Q: What is the starting design, and how does it sit on its target? The target is a putative single-stranded DNA binding protein from Caulacanthus: MNVFIVTCKIISQPRLLRYKKKPLTTVIVLLYNNKTDKPLYHVTASARGKLGAELFHLYKQGDLVIVEGTIEIKKEKIYLNSSYPKNVKTINLKIITIHPTHHILEFKT

The binder is a nanobody: QVQLVETGGGSVQAGDSLTLSCAASERISSFNALGWYRQVPGKEREPVAALRTRSGSTNYADSVEGRFTISRDNAKNTMYLRMSSLKPEDTAVYYCAAIMYVPGRGALDYWGQGTQVTVSS

Predicted structure:
């Protein structure tokens, strides 16, 4: 299992869903290319439990964050106006830790 | 330590409204976020609503969007959850929470004792 640490920008409001009867918080993020500062991908990031609650409560659209997590690639079949299905890969970022960059949150010291 | 006390829970009929209050022992403006959770027996506690204190931005679980409103009164050191168009599936113990991010330690959350909301059909 490969663990990544990446800077990303939150581009959606964190959403609380139920998946297999358990709460899951999801958010769409932009991942950045280290050398060009251009976005690499829009990906769905997700978290459960205490971390999912943290994502839901503390972070909002526009926040620049540092995420430690793992990448999951799902293969799905889709049918357009064709008898031949196309395989589509989607990327999901499973969050292990999340940290704000700079002082985007209010801190009590 | 930080103490949070929920009031305003009770039994109501589907379609009714109810407002929960949460009084804090510390200034609520000093936390990074205020929020509400709920828990149904046998299930994990889940977030319901959030208010980020500096920006004023809010967040709601999909199941309550458009029906619930989180708010605060800094002068009374109290946060609120206004619940309208209540449904039987809103039946749960509701907890208020105050959340502070501490560099090097992460998010610290403080919870109240909870208040029961029961919605009959």

A: All structures and binding outcomes here are computational estimates, with no measurement behind them. Numbering runs sequentially along each chain, without an antibody scheme.

The binder's framework residues Tyr37 and Pro47, with Ala50 of CDR2 and Ile99 of CDR3, cover a target helix bearing Ala53, Phe56, His57 and Leu58. CDR2 hydrogen-bonds to the backbone there, while CDR3 reaches target His99, Pro100 and Leu105. Binder Glu46 and Asp62 form salt bridges with target Arg18 and Arg15, respectively.

Q: What do Ser30Tyr, Ser57Glu and Asn59Phe do to the binder?

A: Ser30 in CDR1 has no steady partner. In CDR2, Ser57 grazes target Lys60, while Asn59 rests on target Gln13 and hydrogen-bonds to the backbone of Pro14 and Phe56. The variant is expected to be a much weaker binder. It has no reliable pose, but phenylalanine's inability to make those bonds may contribute.

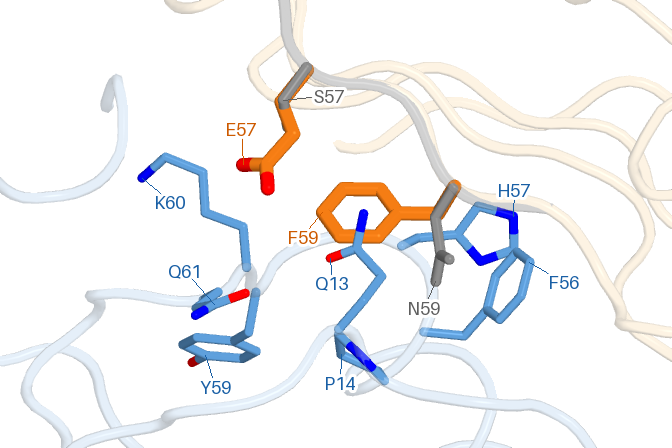
Asn59Phe and Ser57Glu are overlaid on the earlier pose near target Pro14, Phe56 and Lys60, with old side chains gray, new ones orange and target residues blue. Here and below, any dashes link polar atoms that lie close in one sampled model; the text goes by what most predictions agree on, which may be fewer bonds.

Q: And Asn32Ala, Ala33Val and Ala107Leu?

A: The two CDR1 residues lightly touch target Leu58 and its surroundings, and Ala107 in CDR3 lies against target Glu54. Together the changes are predicted to weaken binding greatly. Crowding where the alanines sit is possible, though there is no dependable pose to show it.

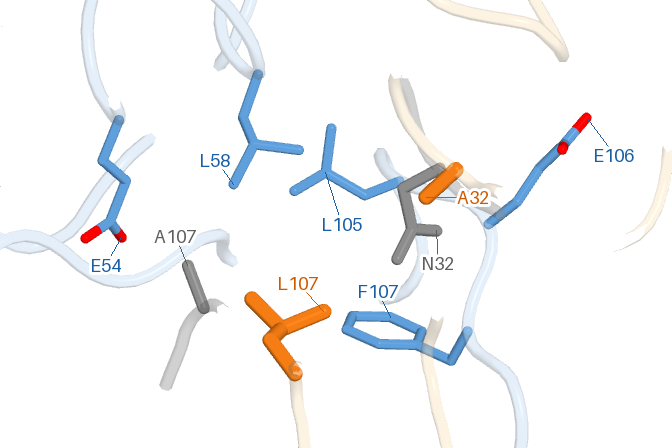
Ala107Leu and Asn32Ala are overlaid on the earlier pose near target Glu54, Leu58 and Phe107.

Q: What about Thr53Asp alone?

A: This CDR2 threonine has no lasting target contact. The change is expected to reduce affinity. The variant's placement is uncertain, and the contacts offer no explanation.

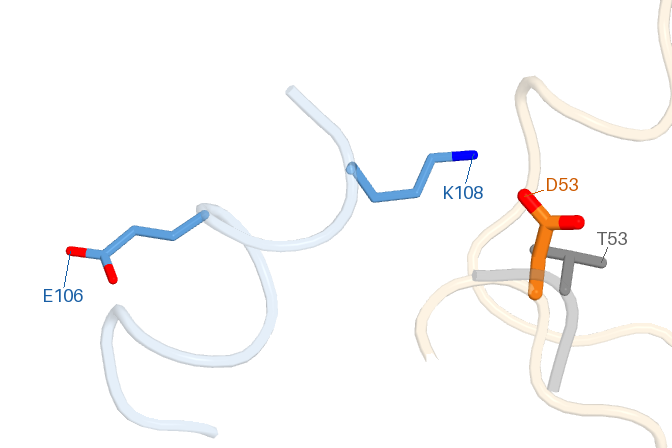
Thr53Asp is shown with target Glu106 and Lys108.

Q: How do Pro103Val, Leu108Tyr and Asp109Thr fare?

A: Of these CDR3 residues, only Asp109 reaches the target, brushing Lys50. The combination is predicted to strengthen binding and becomes the current lead. Val103 pairs its backbone with that of target Lys108 and leans on Thr109, while the other two make no steady contact. Valine has the backbone NH that proline lacks, a plausible explanation, although no variant isolates it.

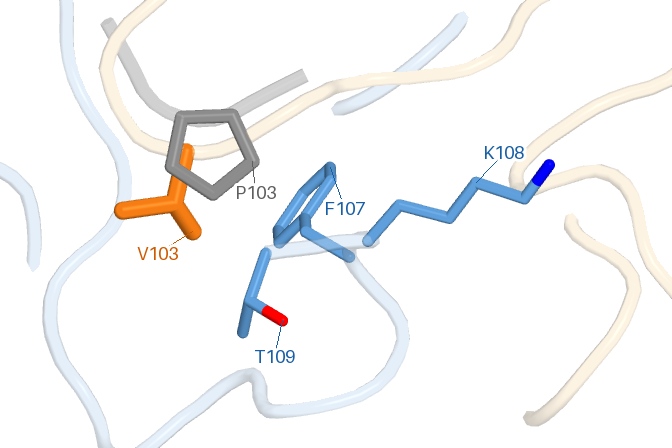
Pro103Val is shown beside target Phe107, Lys108 and Thr109.

Q: On that lead, what does Ser55Asp do?

A: Ser55 in CDR2 rests against target Lys60. The change is expected to enhance affinity and joins the current lead. Aspartate keeps the contact and adds a salt bridge to the lysine, so charge pairing is the likely reason.

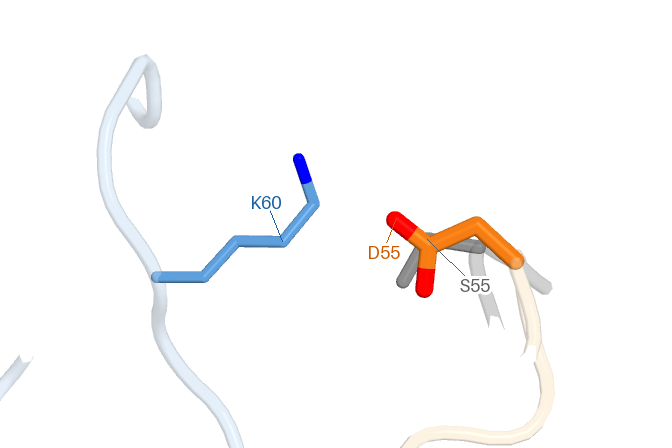
Ser55Asp is shown beside target Lys60.

Q: What about Ser29Arg, Asn32Ser and Arg52Tyr?

A: In the current lead, Ser29 grazes target Lys108 and Asn32 lies against it. Arg52 in CDR2 hydrogen-bonds to target Gln13 and the Tyr59 backbone, and touches Lys60. The set is predicted to be very damaging. Tyr52 contacts the target from Phe56 to Lys60 but lacks the Gln13 bond, while Arg29 and Ser32 hardly engage. Losses in either loop could matter.

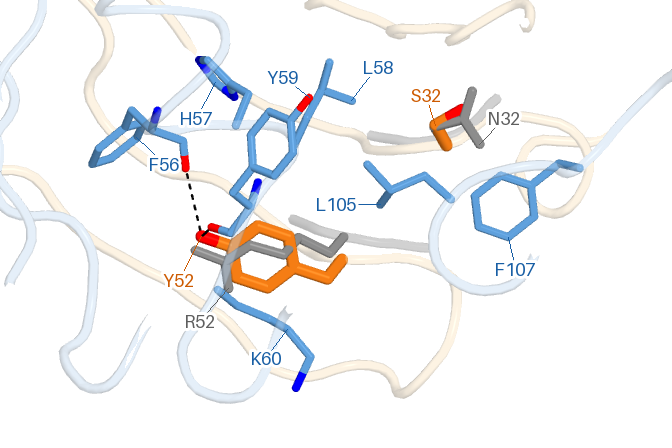
Arg52Tyr and Asn32Ser are shown with target Phe56, Tyr59, Lys60 and Leu105.

Q: And Arg52Ser, Met100Lys and Ala107Lys?

A: Arg52 holds the bonds just described, Met100 in CDR3 has no steady partner, and Ala107 meets target Glu54 while its backbone bonds to target Lys50. This variant is expected to be a far weaker binder. No trustworthy pose emerges. Serine may be too short to replace arginine, and lysine may fit poorly where alanine sits.

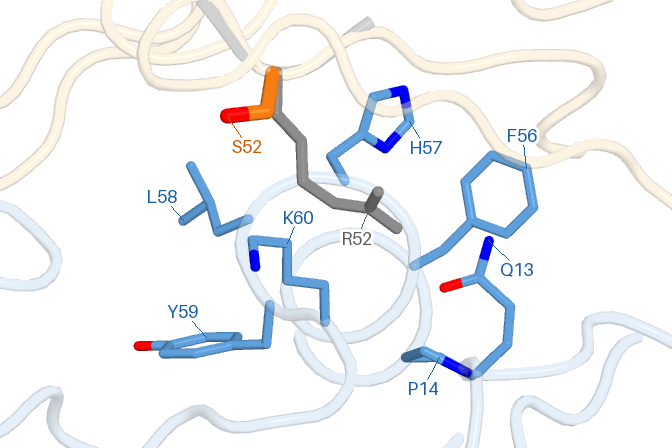
Arg52Ser is overlaid on the earlier pose near target Gln13, Tyr59 and Lys60.

Q: What happens with Arg52Gln, Arg54Trp and Ser57Tyr?

A: Arg52 links target Gln13 and Tyr59, and Ser57 brushes target Lys60. Arg54 forms a salt bridge with target Asp63, bonds to the Leu58 backbone and touches Lys60 and Ile104. These CDR2 changes are predicted to weaken binding sharply. The pose is unresolved, but removing both arginines plausibly dismantles a polar network.

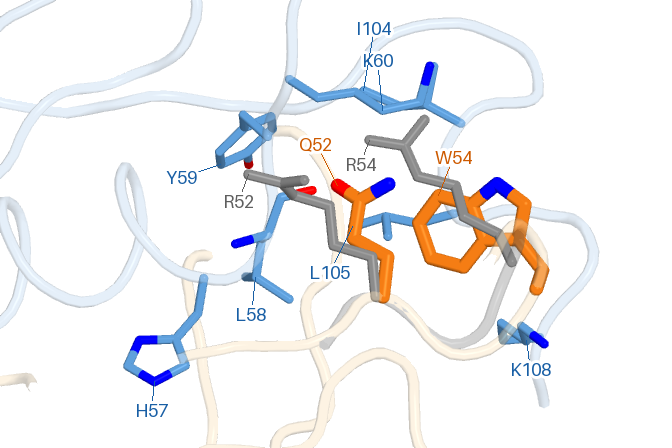
Arg54Trp and Arg52Gln are overlaid on the earlier pose near target Leu58, Lys60 and Ile104.

Q: What does Arg54Gly do by itself?

A: Arg54 pairs with target Asp63 but also sits near the like charge of target Lys60. Its replacement is expected to reduce affinity. Glycine makes no steady contact, suggesting that arginine's interactions outweigh the repulsion.

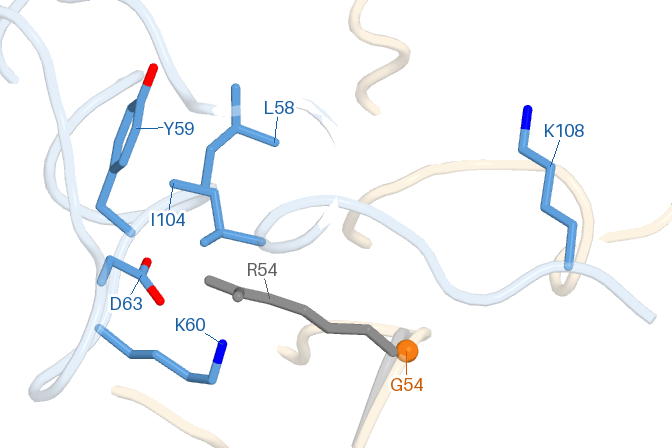
Arg54Gly is shown with target Leu58, Lys60, Asp63 and Ile104.

Q: How about Ile99Thr, Tyr101Met and Ala107Asp in CDR3?

A: Ile99 covers target His57 and Leu58, Tyr101 hydrogen-bonds to target His99 and lies on Pro100 and Leu105, and Ala107 adjoins target Glu54. The trio is predicted to be highly damaging. Without a credible pose, lost nonpolar packing and repulsion between aspartate and glutamate remain conjectures.

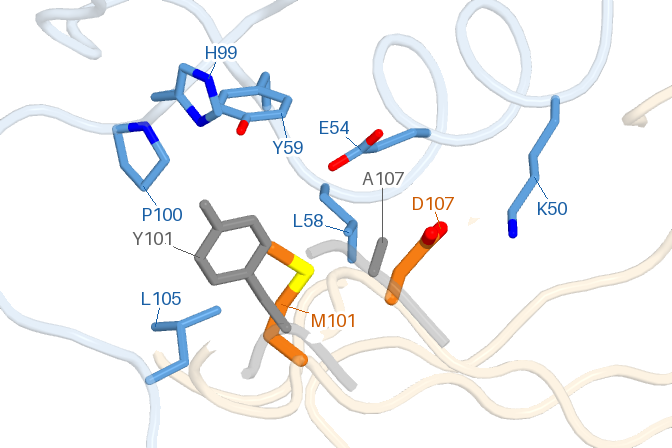
Ala107Asp and Tyr101Met are shown with target Glu54, His99, Pro100 and Leu105.

Q: And Ala50Ile, Arg54Tyr and Tyr101Asp?

A: Ala50 sits against target Phe56 and His57, Arg54 pairs with target Asp63, and Tyr101 covers target Pro100 and Leu105. The result is expected to be a much weaker binder. It docks differently, with Ile50 on target Leu30, Tyr54 on target Ile11, Gln61 and Gly62, and Asp101 paired with target Arg15. The original site probably cannot accommodate this combination.

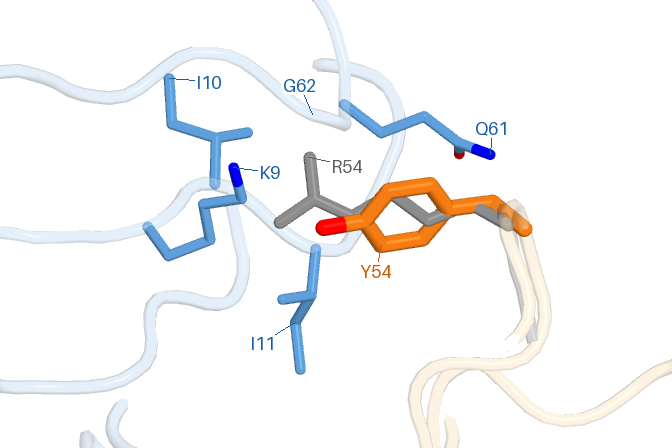
Arg54Tyr is shown near target Ile11, Gln61 and Gly62, with the old binder overlaid on the new pose.

Q: What comes of Ser57Arg, Thr58Leu and Tyr101Met?

A: Ser57 grazes target Lys60, the Thr58 backbone bonds to target Gln13, and Tyr101 bonds to target His99. The changes are expected to reduce affinity greatly. The pose shifts: Arg57 meets target Lys60, Leu58 only skims target Gln13, and Met101 reaches target Leu58, Leu105, Phe107 and Lys108. Binder Arg52 loses its hydrogen bonds, which may outweigh the new contacts.

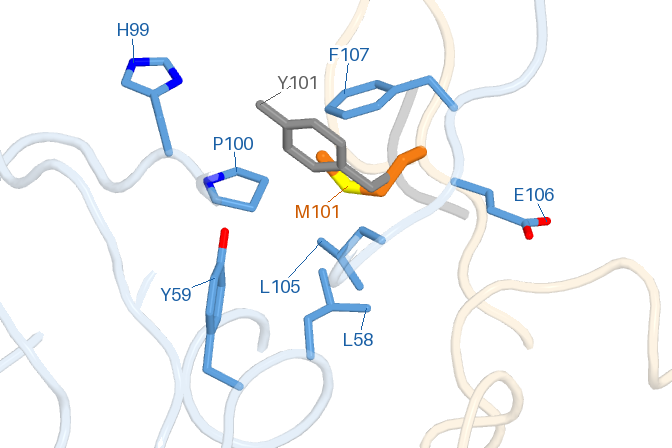
Tyr101Met is shown with target His99, Pro100, Leu105 and Phe107.

Q: What about Gly35Asn?

A: Gly35 in CDR1 makes only glancing contact with target His57. The change is predicted to weaken binding severely. Asparagine gains packing and a hydrogen bond to that histidine, while binder Asp62 loses a backbone bond to target Leu16. These contacts hardly explain so large an effect; perhaps a side chain strains the fit.

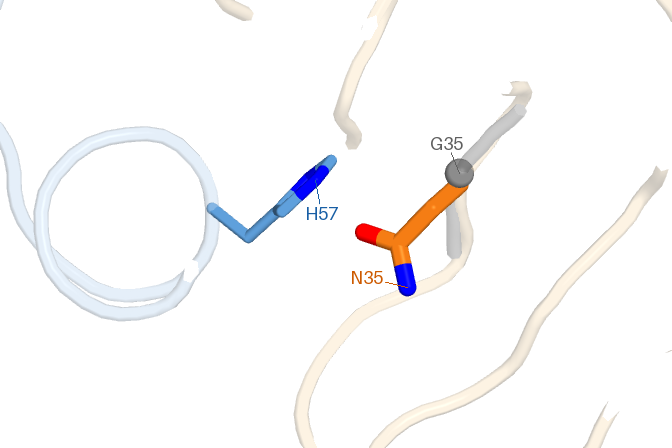
Gly35Asn is shown beside target His57.

Q: And Ser57Ala?

A: Ser57 just reaches target Lys60. This variant is expected to be a weaker binder. Alanine settles against the lysine, while binder Arg52 trades its bonds to target Gln13 and Tyr59 for Leu58 and Asp63. The serine hydroxyl may help organize CDR2.

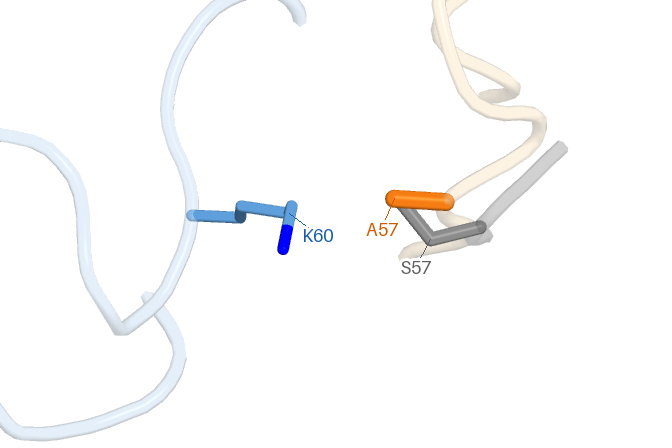
Ser57Ala is shown beside target Lys60.

Q: How do Arg54Lys, Tyr101Val and Ala107Gly fare?

A: Arg54 bridges to target Asp63, Tyr101 engages target His99, Pro100 and Leu105, and Ala107 meets target Lys50 and Glu54. The combination is predicted to be strongly damaging. No pose is reliable, but all three side chains shrink and may no longer reach their partners.

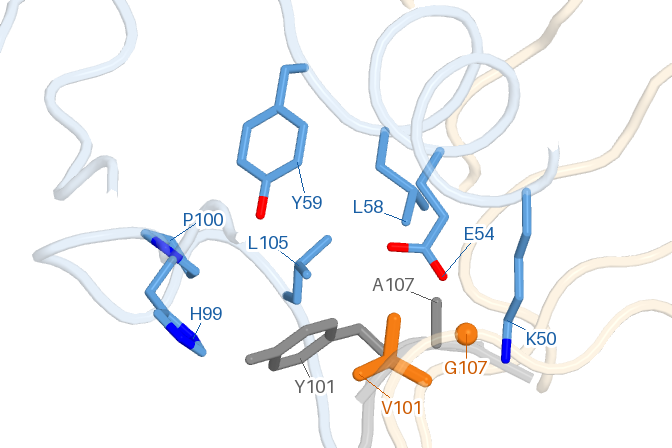
Tyr101Val and Ala107Gly are shown with target Glu54, His99, Pro100 and Leu105.

Q: What about Ile28Leu, Thr53Asp and Tyr101Trp?

A: Ile28 in CDR1 has no steady partner, Thr53 now hydrogen-bonds to target Lys108, and Tyr101 occupies the patch around target Pro100. The set is predicted to be advantageous, and all three changes enter the current lead. Trp101 spreads over target His99, Pro100, Leu105 and Phe107 and pairs backbones with Lys108, whereas Leu28 and Asp53 make no lasting contact. The larger ring is a plausible contributor, especially as Thr53Asp alone is unfavorable in the starting design, but its effect is not isolated.

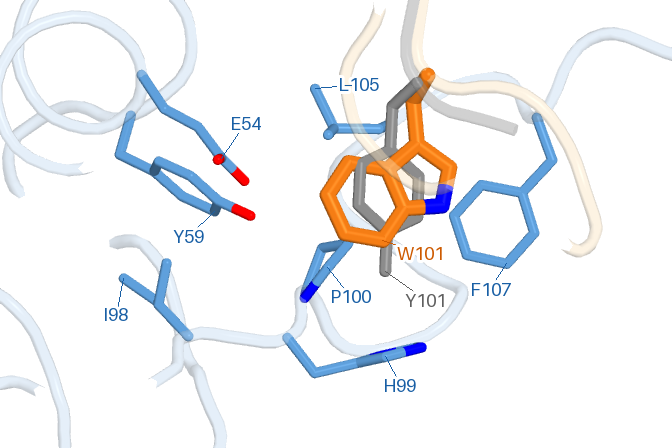
Tyr101Trp is shown with target His99, Pro100, Leu105 and Phe107.

Q: What does Asp55Ser do in this setting?

A: Asp55 holds its salt bridge to target Lys60. Restoring serine is expected to reduce affinity greatly. Serine still touches the lysine but cannot pair charges with it, and a new bridge from binder Asp53 to target Lys108 apparently fails to compensate.

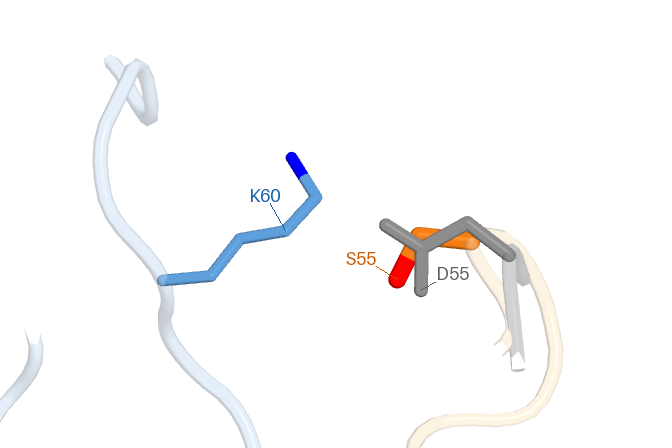
Asp55Ser is shown beside target Lys60.

Q: And Ile99Tyr?

A: Ile99 rests on target His57 and Leu58. The change is predicted to weaken binding substantially. Tyrosine keeps both contacts and hydrogen-bonds to the histidine, but binder Pro47 loses target Ala53 and binder Arg52 loses target Gln13. The bulkier ring may unsettle the fit along the helix.

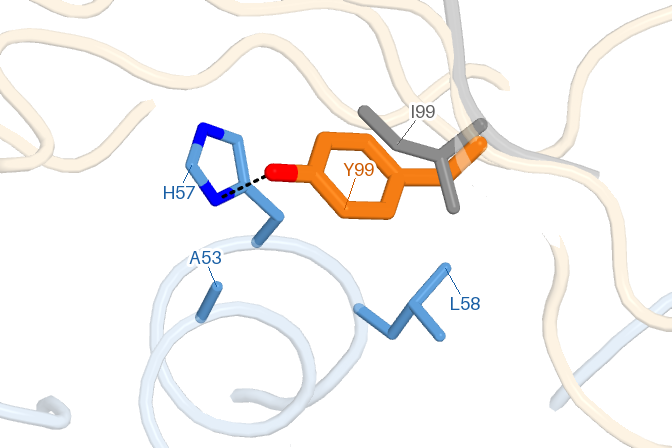
Ile99Tyr is shown with target Ala53, His57 and Leu58.

Q: What about Ala50Ser?

A: Ala50 nestles against target Phe56 and His57. Serine is predicted to be damaging. It keeps those contacts and adds a hydrogen bond to the histidine, yet binder Arg52 switches from target Gln13 and Tyr59 to Leu58 and Asp63. That rearrangement, or burying a hydroxyl, may cost more than the bond returns.

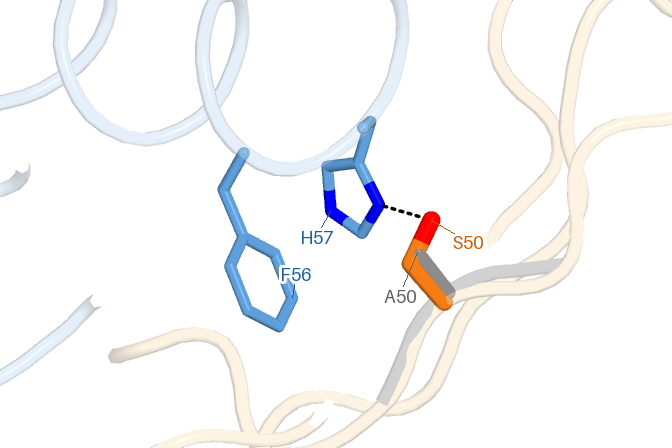
Ala50Ser is shown beside target Phe56 and His57.

Q: Which design comes out best overall?

A: It carries Ile28Leu, Thr53Asp, Ser55Asp, Tyr101Trp, Pro103Val, Leu108Tyr and Asp109Thr. It is expected to be a much stronger binder than the start, and its interface is modelled with confidence.

Its sequence is: QVQLVETGGGSVQAGDSLTLSCAASERLSSFNALGWYRQVPGKEREPVAALRDRDGSTNYADSVEGRFTISRDNAKNTMYLRMSSLKPEDTAVYYCAAIMWVVGRGAYTYWGQGTQVTVSS

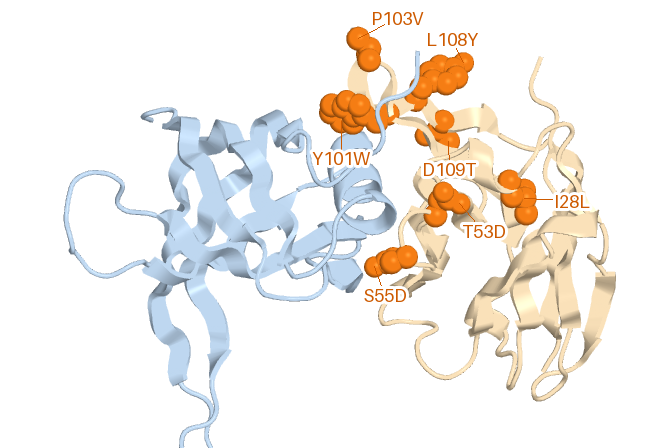
The whole final complex is shown with the target pale blue, the binder pale orange and side chains that differ from the start as orange spheres.

Q: What does this target want from a binder?

A: The predictions favor compact, nonpolar residues around target His57, namely binder Gly35, Ala50 and Ile99. Larger polar replacements are each predicted to weaken binding despite adding a hydrogen bond to that histidine.

In CDR2, the clearest preference is for negatively charged Asp55 opposite target Lys60, supported by changes in both directions. Single changes also support Arg54, which reaches target Asp63, and Ser57. The hydrogen-bonding side chains of binder Arg52 and Asn59 look worth keeping, though they change only in combinations.

With the same caution, the predictions favor a CDR3 with a large aromatic at 101 for the patch around target Pro100, a residue at 103 able to pair backbones with target Lys108, and alanine at 107. They argue against crowding the target helix, stripping CDR2 of its polar network, or assuming that an extra contact means a better design.